Scientist: This site mixes oily side chains, charged groups and the exposed backbone of a beta strand. How does a binder cover the oily parts while giving partners to the polar groups it takes away from water? The target is coenzyme PQQ synthesis protein D (PqqD) from Micromonosporaceae, and the binder is a nanobody, numbered sequentially along its chain.

The target sequence is: MSEQQTTHRVDRARVVWRQTGQEIVVLDTVGAVYYGLDRSGALLWELLVTGTPESELVARLVRDAPVDPAQARKDVHTFLTELRRHGLLEPV

The starting nanobody is: QVQLVESGGGPVEAGGSLRLSCAASGRTSSISVMAWFRQAPGKEREFLSVLLRNGEVLSIADSVKGRFTMSRDPAKITVYLQMNGLKPEDTAVYYCAALPMAGLTSLGSAESFADWGQGTQVTVSS

Colleague: All the structures and binding effects here are computed predictions, with no laboratory measurement behind them. At the start, the binder's CDR3 loop runs along a target strand. Its Gly103, Thr105 and Leu107 form backbone hydrogen bonds with the target's Asp38, Gly36 and Tyr34, respectively, while its Leu104 reaches a neighbouring helix. CDR2 meets the target's Arg18, Val25 and Tyr34, and CDR1 meets Glu23. The starting design is the current lead until a mutant improves on it.

Scientist: What does L107V do in CDR3?

Colleague: The model makes it less likely to bind. The binder's Leu107 lies against the target's Tyr34, Tyr35 and Gly36, besides bonding to the Tyr34 backbone. Valine keeps no lasting contact, and the nanobody docks differently. The shorter side chain may lack the reach to anchor this stretch.

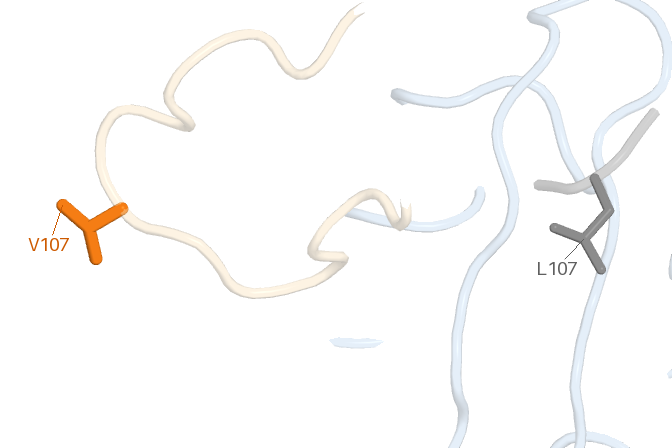
L107V, with the old binder laid onto the new pose and no target residue near enough to draw; close-ups show the old side chain gray, the new one orange and target residues blue. Throughout, dashed lines are the polar contacts of just the one model drawn; a bond that most other predictions lack is treated as absent in the text.

Scientist: And G103N, in the same loop?

Colleague: That mutant is far less likely to bind, by the model. The binder's Gly103 uses its backbone to hydrogen-bond with the target's Asp38, whereas with asparagine no reliable placement emerges. Glycine fits tight spaces and adopts backbone angles that other residues resist, and either property could matter here.

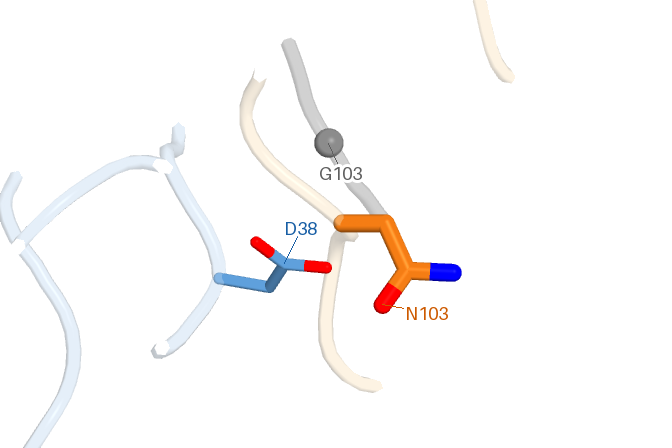
G103N beside target Asp38, with the mutant laid onto the earlier pose.

Scientist: How about N54Y in CDR2?

Colleague: The predicted chance of binding stays about the same. The binder's Asn54 only grazes the target's Thr20, and tyrosine does likewise. The ring apparently finds little to cover, and the current lead stays.

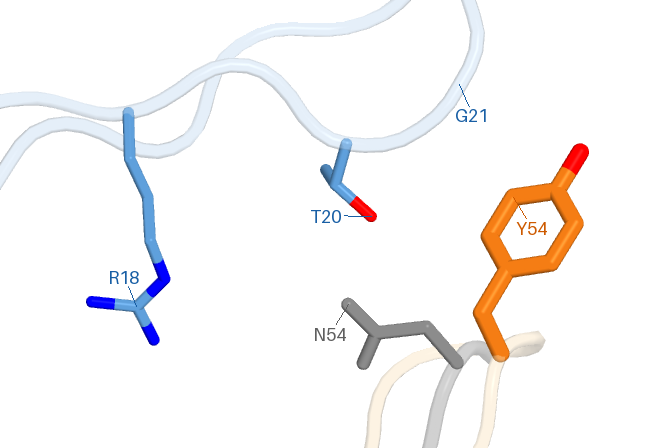
N54Y with target Arg18, Thr20 and Gly21.

Scientist: What happens with S32R in CDR1?

Colleague: Binding becomes less likely in the model. The binder's Ser32 hydrogen-bonds to the target's Glu23. Arginine might seem a natural partner for that acid, but it rests against the target's Tyr34 in a different docking arrangement. Its length probably suits the original geometry poorly.

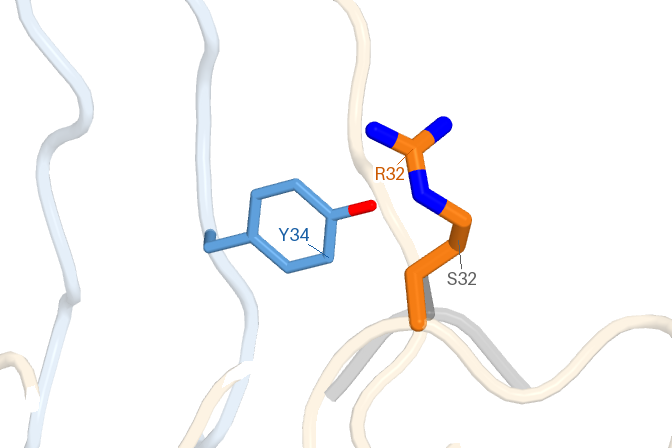
S32R with target Tyr34, the old binder laid onto the new pose.

Scientist: Back in CDR3, what about T105Y?

Colleague: The model rates it much less likely to bind. The binder's Thr105 pairs backbone to backbone with the target's Gly36, and the tyrosine mutant has no dependable docking. A bulky ring could disturb the pairing, though that is a guess.

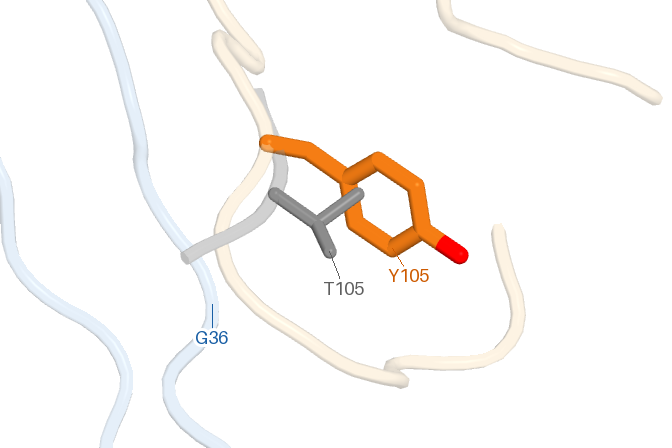
T105Y with target Gly36.

Scientist: How does S59M+S106T fare, with one mutation in CDR2 and one in CDR3?

Colleague: It is predicted to be less likely to bind. Met59 still touches the target's Tyr34 and Thr106 its Tyr35, as the serines do. Elsewhere, the binder loses the hydrogen bonds from Ser32 to Glu23 and from the Leu58 backbone to Tyr34. Added bulk may nudge those partners apart, but neither mutation can be blamed individually.

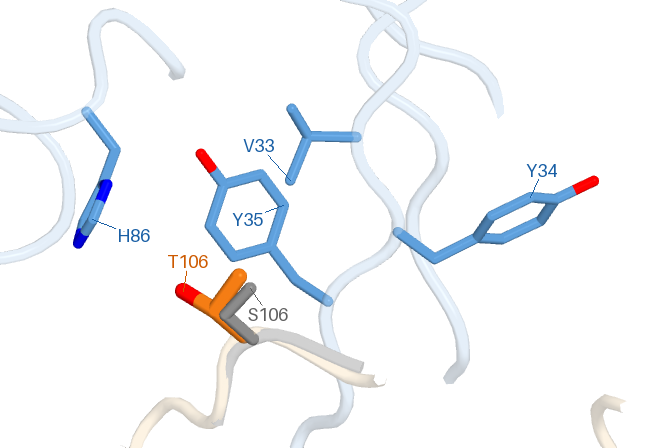
S106T with target Val33, Tyr34, Tyr35 and His86.

Scientist: And A102V+G103S in CDR3?

Colleague: The modelled likelihood of binding falls sharply. In the current lead, Ala102 brushes the target's Asp38 and Gly103 bonds to it, while the mutant cannot be placed with confidence. Given G103N, I suspect the loss of glycine, although this pair does not isolate it.

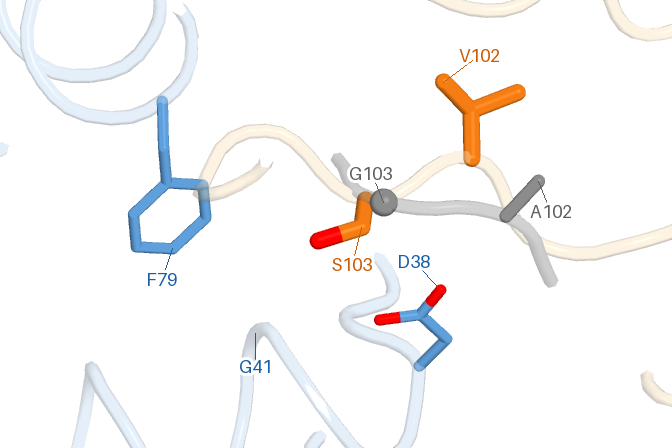
A102V+G103S with target Asp38, Gly41 and Phe79, the mutant laid onto the earlier pose.

Scientist: What about L104V+T105Q, just along the loop?

Colleague: By the model, it is about as likely to bind as the current lead, which stays. The binder's Leu104 nestles among the target's Tyr35, Leu37, Glu82 and Leu83. Valine trades Leu37 for Phe79 and keeps the rest, so a smaller oily group seems able to serve. Gln105 preserves the backbone bond to Gly36. Threonine is thus replaceable, at least in this combination.

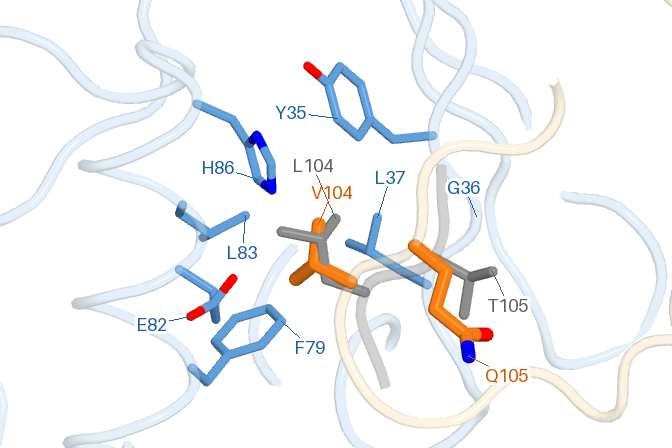
L104V+T105Q with target Tyr35, Gly36, Leu37, Phe79, Glu82, Leu83 and His86.

Scientist: What does M101I+A102V do in CDR3?

Colleague: This mutant is more likely to bind, by the model, and becomes the current lead. Ile101 keeps methionine's contacts with the target's Glu23, Gly36 and Leu37 and adds Asp38. Val102, like alanine, only skims Asp38. Both new residues branch near the backbone and tend to favor extended chains, which may steady the loop, but the credit belongs to the pair. Valine's presence here also strengthens the suspicion against G103S.

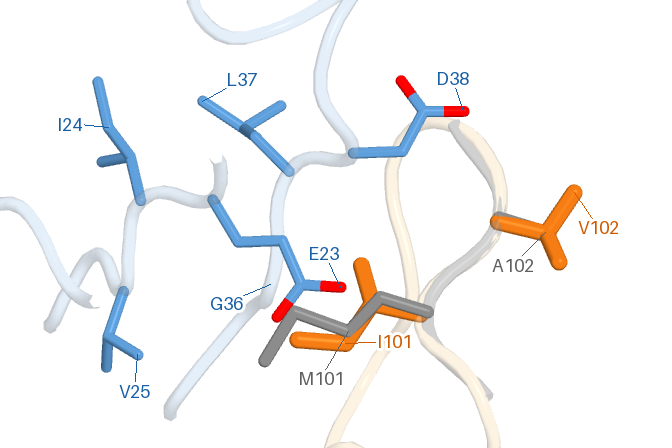
M101I+A102V with target Glu23, Ile24, Val25, Gly36, Leu37 and Asp38.

Scientist: With those carried forward, what about E56G in CDR2?

Colleague: Binding is predicted to be about equally likely, so Glu56 stays. Its salt bridge to the target's Arg18 disappears, and glycine makes no lasting contact, while the binder's Asn54 gains a backbone hydrogen bond to Thr20. That bond may compensate, or the salt bridge may be worth little, as is common where water competes for the charges.

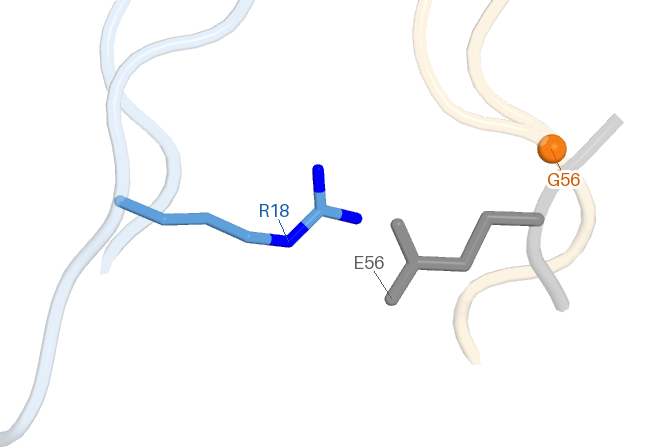
E56G with target Arg18.

Scientist: And L107F in CDR3?

Colleague: It comes out far less likely to bind in the model. Phenylalanine keeps the backbone bond and the contacts with the target's Tyr34 and Tyr35, but loses Gly36. The nanobody shifts, and its Leu104 leaves the target's His86 and Leu88, which it touches in the current lead. Considering valine too, I infer that this spot needs leucine's shape as well as its oiliness.

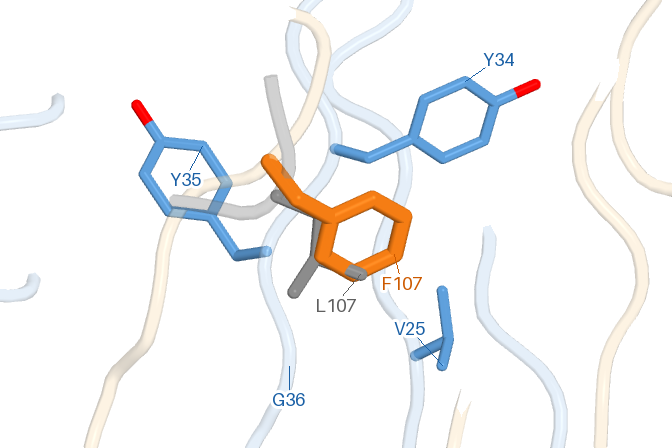
L107F with target Val25, Tyr34, Tyr35 and Gly36.

Scientist: How does I101E+G103R do in that loop?

Colleague: The model finds binding much less likely. Ile101 and Gly103 both meet the target's Asp38 in the current lead, but the mutant yields no trustworthy complex. Glutamate would bring a negative charge near the target's Glu23 and Asp38, and arginine would put a long side chain where glycine has none. Either could be responsible.

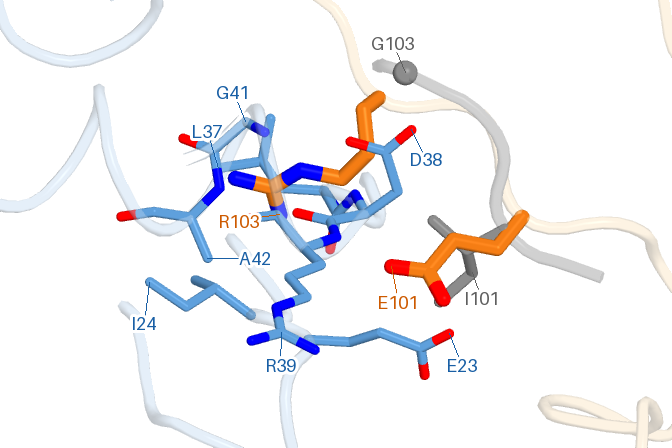
I101E+G103R with target Glu23, Leu37, Asp38 and Arg39, the mutant laid onto the earlier pose.

Scientist: What about V102P, between those positions?

Colleague: Its predicted chance of binding is far lower. The binder's Val102 hardly meets the target's Asp38, yet with proline the docking becomes uncertain. Proline restricts the backbone and lacks an amide hydrogen, so it may distort the loop right beside Gly103.

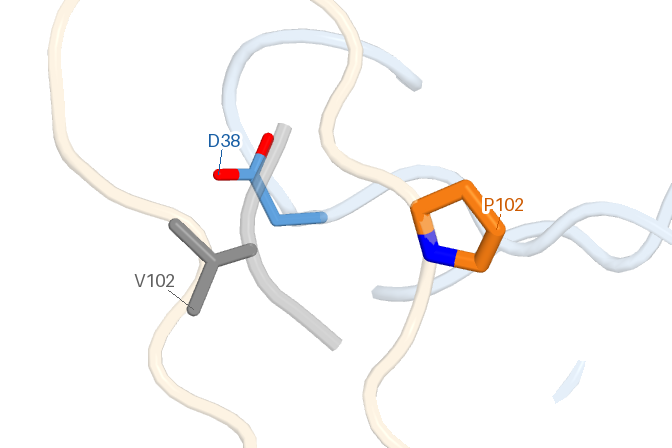
V102P with target Asp38, the mutant laid onto the earlier pose.

Scientist: And P100R, also in CDR3?

Colleague: The model judges it more likely to bind, so Arg100 joins the current lead. Neither proline nor arginine keeps a persistent contact with the target, so the contacts do not explain the gain. Removing proline might relax the loop, or a positive charge might suit the target's nearby acids, but both ideas are speculation.

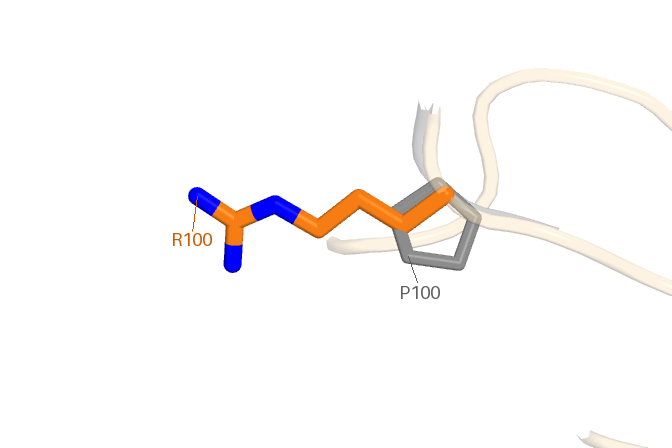
P100R, with no target residue near enough to draw.

Scientist: What does T105S do in the same loop?

Colleague: Binding is far less likely, by the model. The current lead has Thr105 bonded to the backbone of the target's Gly36, and the serine mutant has no convincing placement. Serine lacks only a methyl group and could in principle make the same bond. With tyrosine also unfavorable and glutamine tolerated alongside L104V, no simple rule of size or branching fits, and the contacts leave this unexplained.

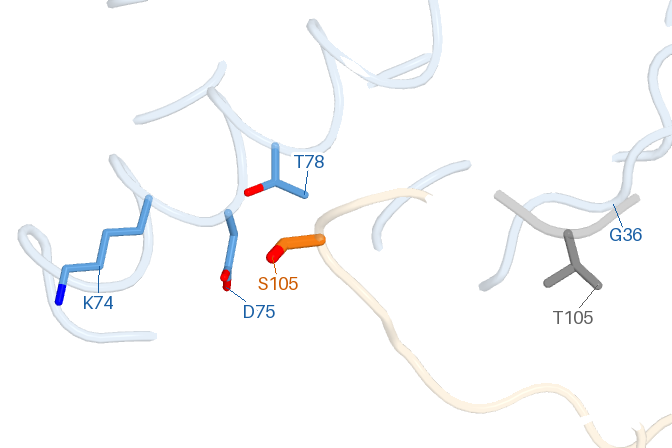
T105S with target Gly36, Lys74, Asp75 and Thr78, the mutant laid onto the earlier pose.

Scientist: How about G108Q, further along CDR3?

Colleague: That one is predicted to be more likely to bind, and it becomes the current lead. The binder's Gly108 makes only glancing contact with the target's Tyr34. Glutamine lies against that residue and hydrogen-bonds to its backbone. Its amide probably helps by satisfying a polar group on the strand, while its carbon chain covers more surface.

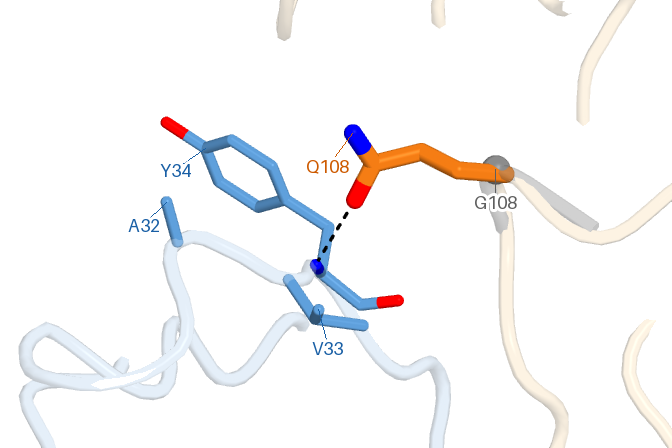
G108Q with target Ala32, Val33 and Tyr34.

Scientist: And G103A in CDR3?

Colleague: Less likely to bind, the model says. Alanine retains glycine's hydrogen bonds to the target's Asp38, but the neighbouring Leu104 loses touch with the target's His86. Even a methyl group seems to alter how the loop sits. That fits the heavier losses in the mutants carrying larger residues here.

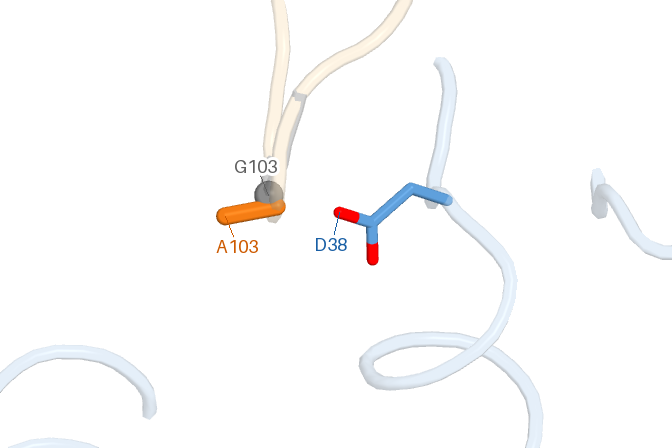
G103A with target Asp38.

Scientist: What happens with L107Y in that loop?

Colleague: The model puts its likelihood of binding far below the current lead's. Tyrosine keeps leucine's backbone bond and its contacts with the target's Tyr34, Tyr35 and Gly36, and even adds Val25. However, the binder's Gln108 no longer rests against Tyr34. As with phenylalanine, the ring may be accommodated at a neighbour's expense, so touching more of the target need not mean a better fit.

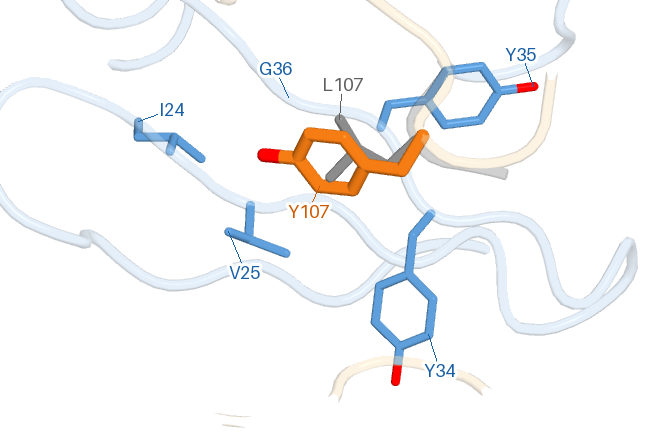
L107Y with target Ile24, Val25, Tyr34, Tyr35 and Gly36.

Scientist: Which design comes out best overall?

Colleague: The one carrying P100R+M101I+A102V+G108Q, all in CDR3. By the model it is far more likely to bind than the starting nanobody, and its interface is predicted with confidence.

Its sequence is: QVQLVESGGGPVEAGGSLRLSCAASGRTSSISVMAWFRQAPGKEREFLSVLLRNGEVLSIADSVKGRFTMSRDPAKITVYLQMNGLKPEDTAVYYCAALRIVGLTSLQSAESFADWGQGTQVTVSS

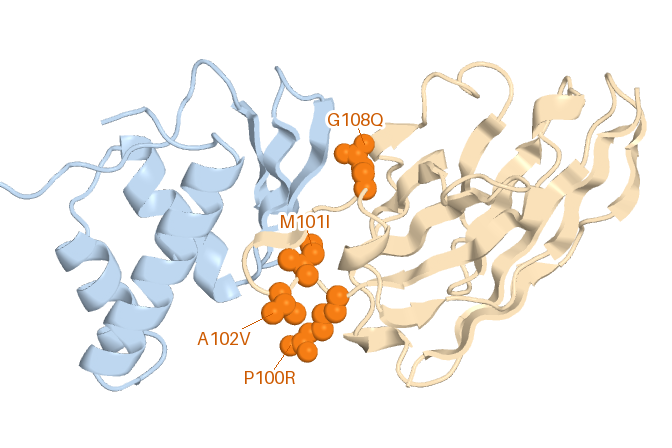
The final complex, with the target pale blue, the binder pale orange and the side chains that differ from the start as orange spheres.

Scientist: So what does this target want from a binder?

Colleague: The predictions favor a CDR3 that pairs its backbone with the target's Tyr34, Gly36 and Asp38, through binder positions 107, 105 and 103. They favor glycine at 103, leucine at 107 and threonine at 105, where glutamine is tolerated together with Val104. Position 104 suits an aliphatic side chain facing the target's Tyr35 and the helix bearing Glu82 and Leu83. The branched pair Ile101 and Val102 is preferred, as are Gln108 for reaching the Tyr34 backbone and, for unclear reasons, Arg100.

Outside CDR3, the binder's Ser32 bonds to the target's Glu23, and Leu52, Leu58 and Ser59 cover Val25 and Tyr34, while positions 54 and 56 look more forgiving. The predictions argue against replacing Gly103, against valine or aromatic rings at 107, serine or tyrosine at 105, proline at 102 and arginine at 32, and against the combinations S59M+S106T and I101E+G103R. Above all, they favor side chains that add contact while leaving the backbone pairing and its neighbours in place.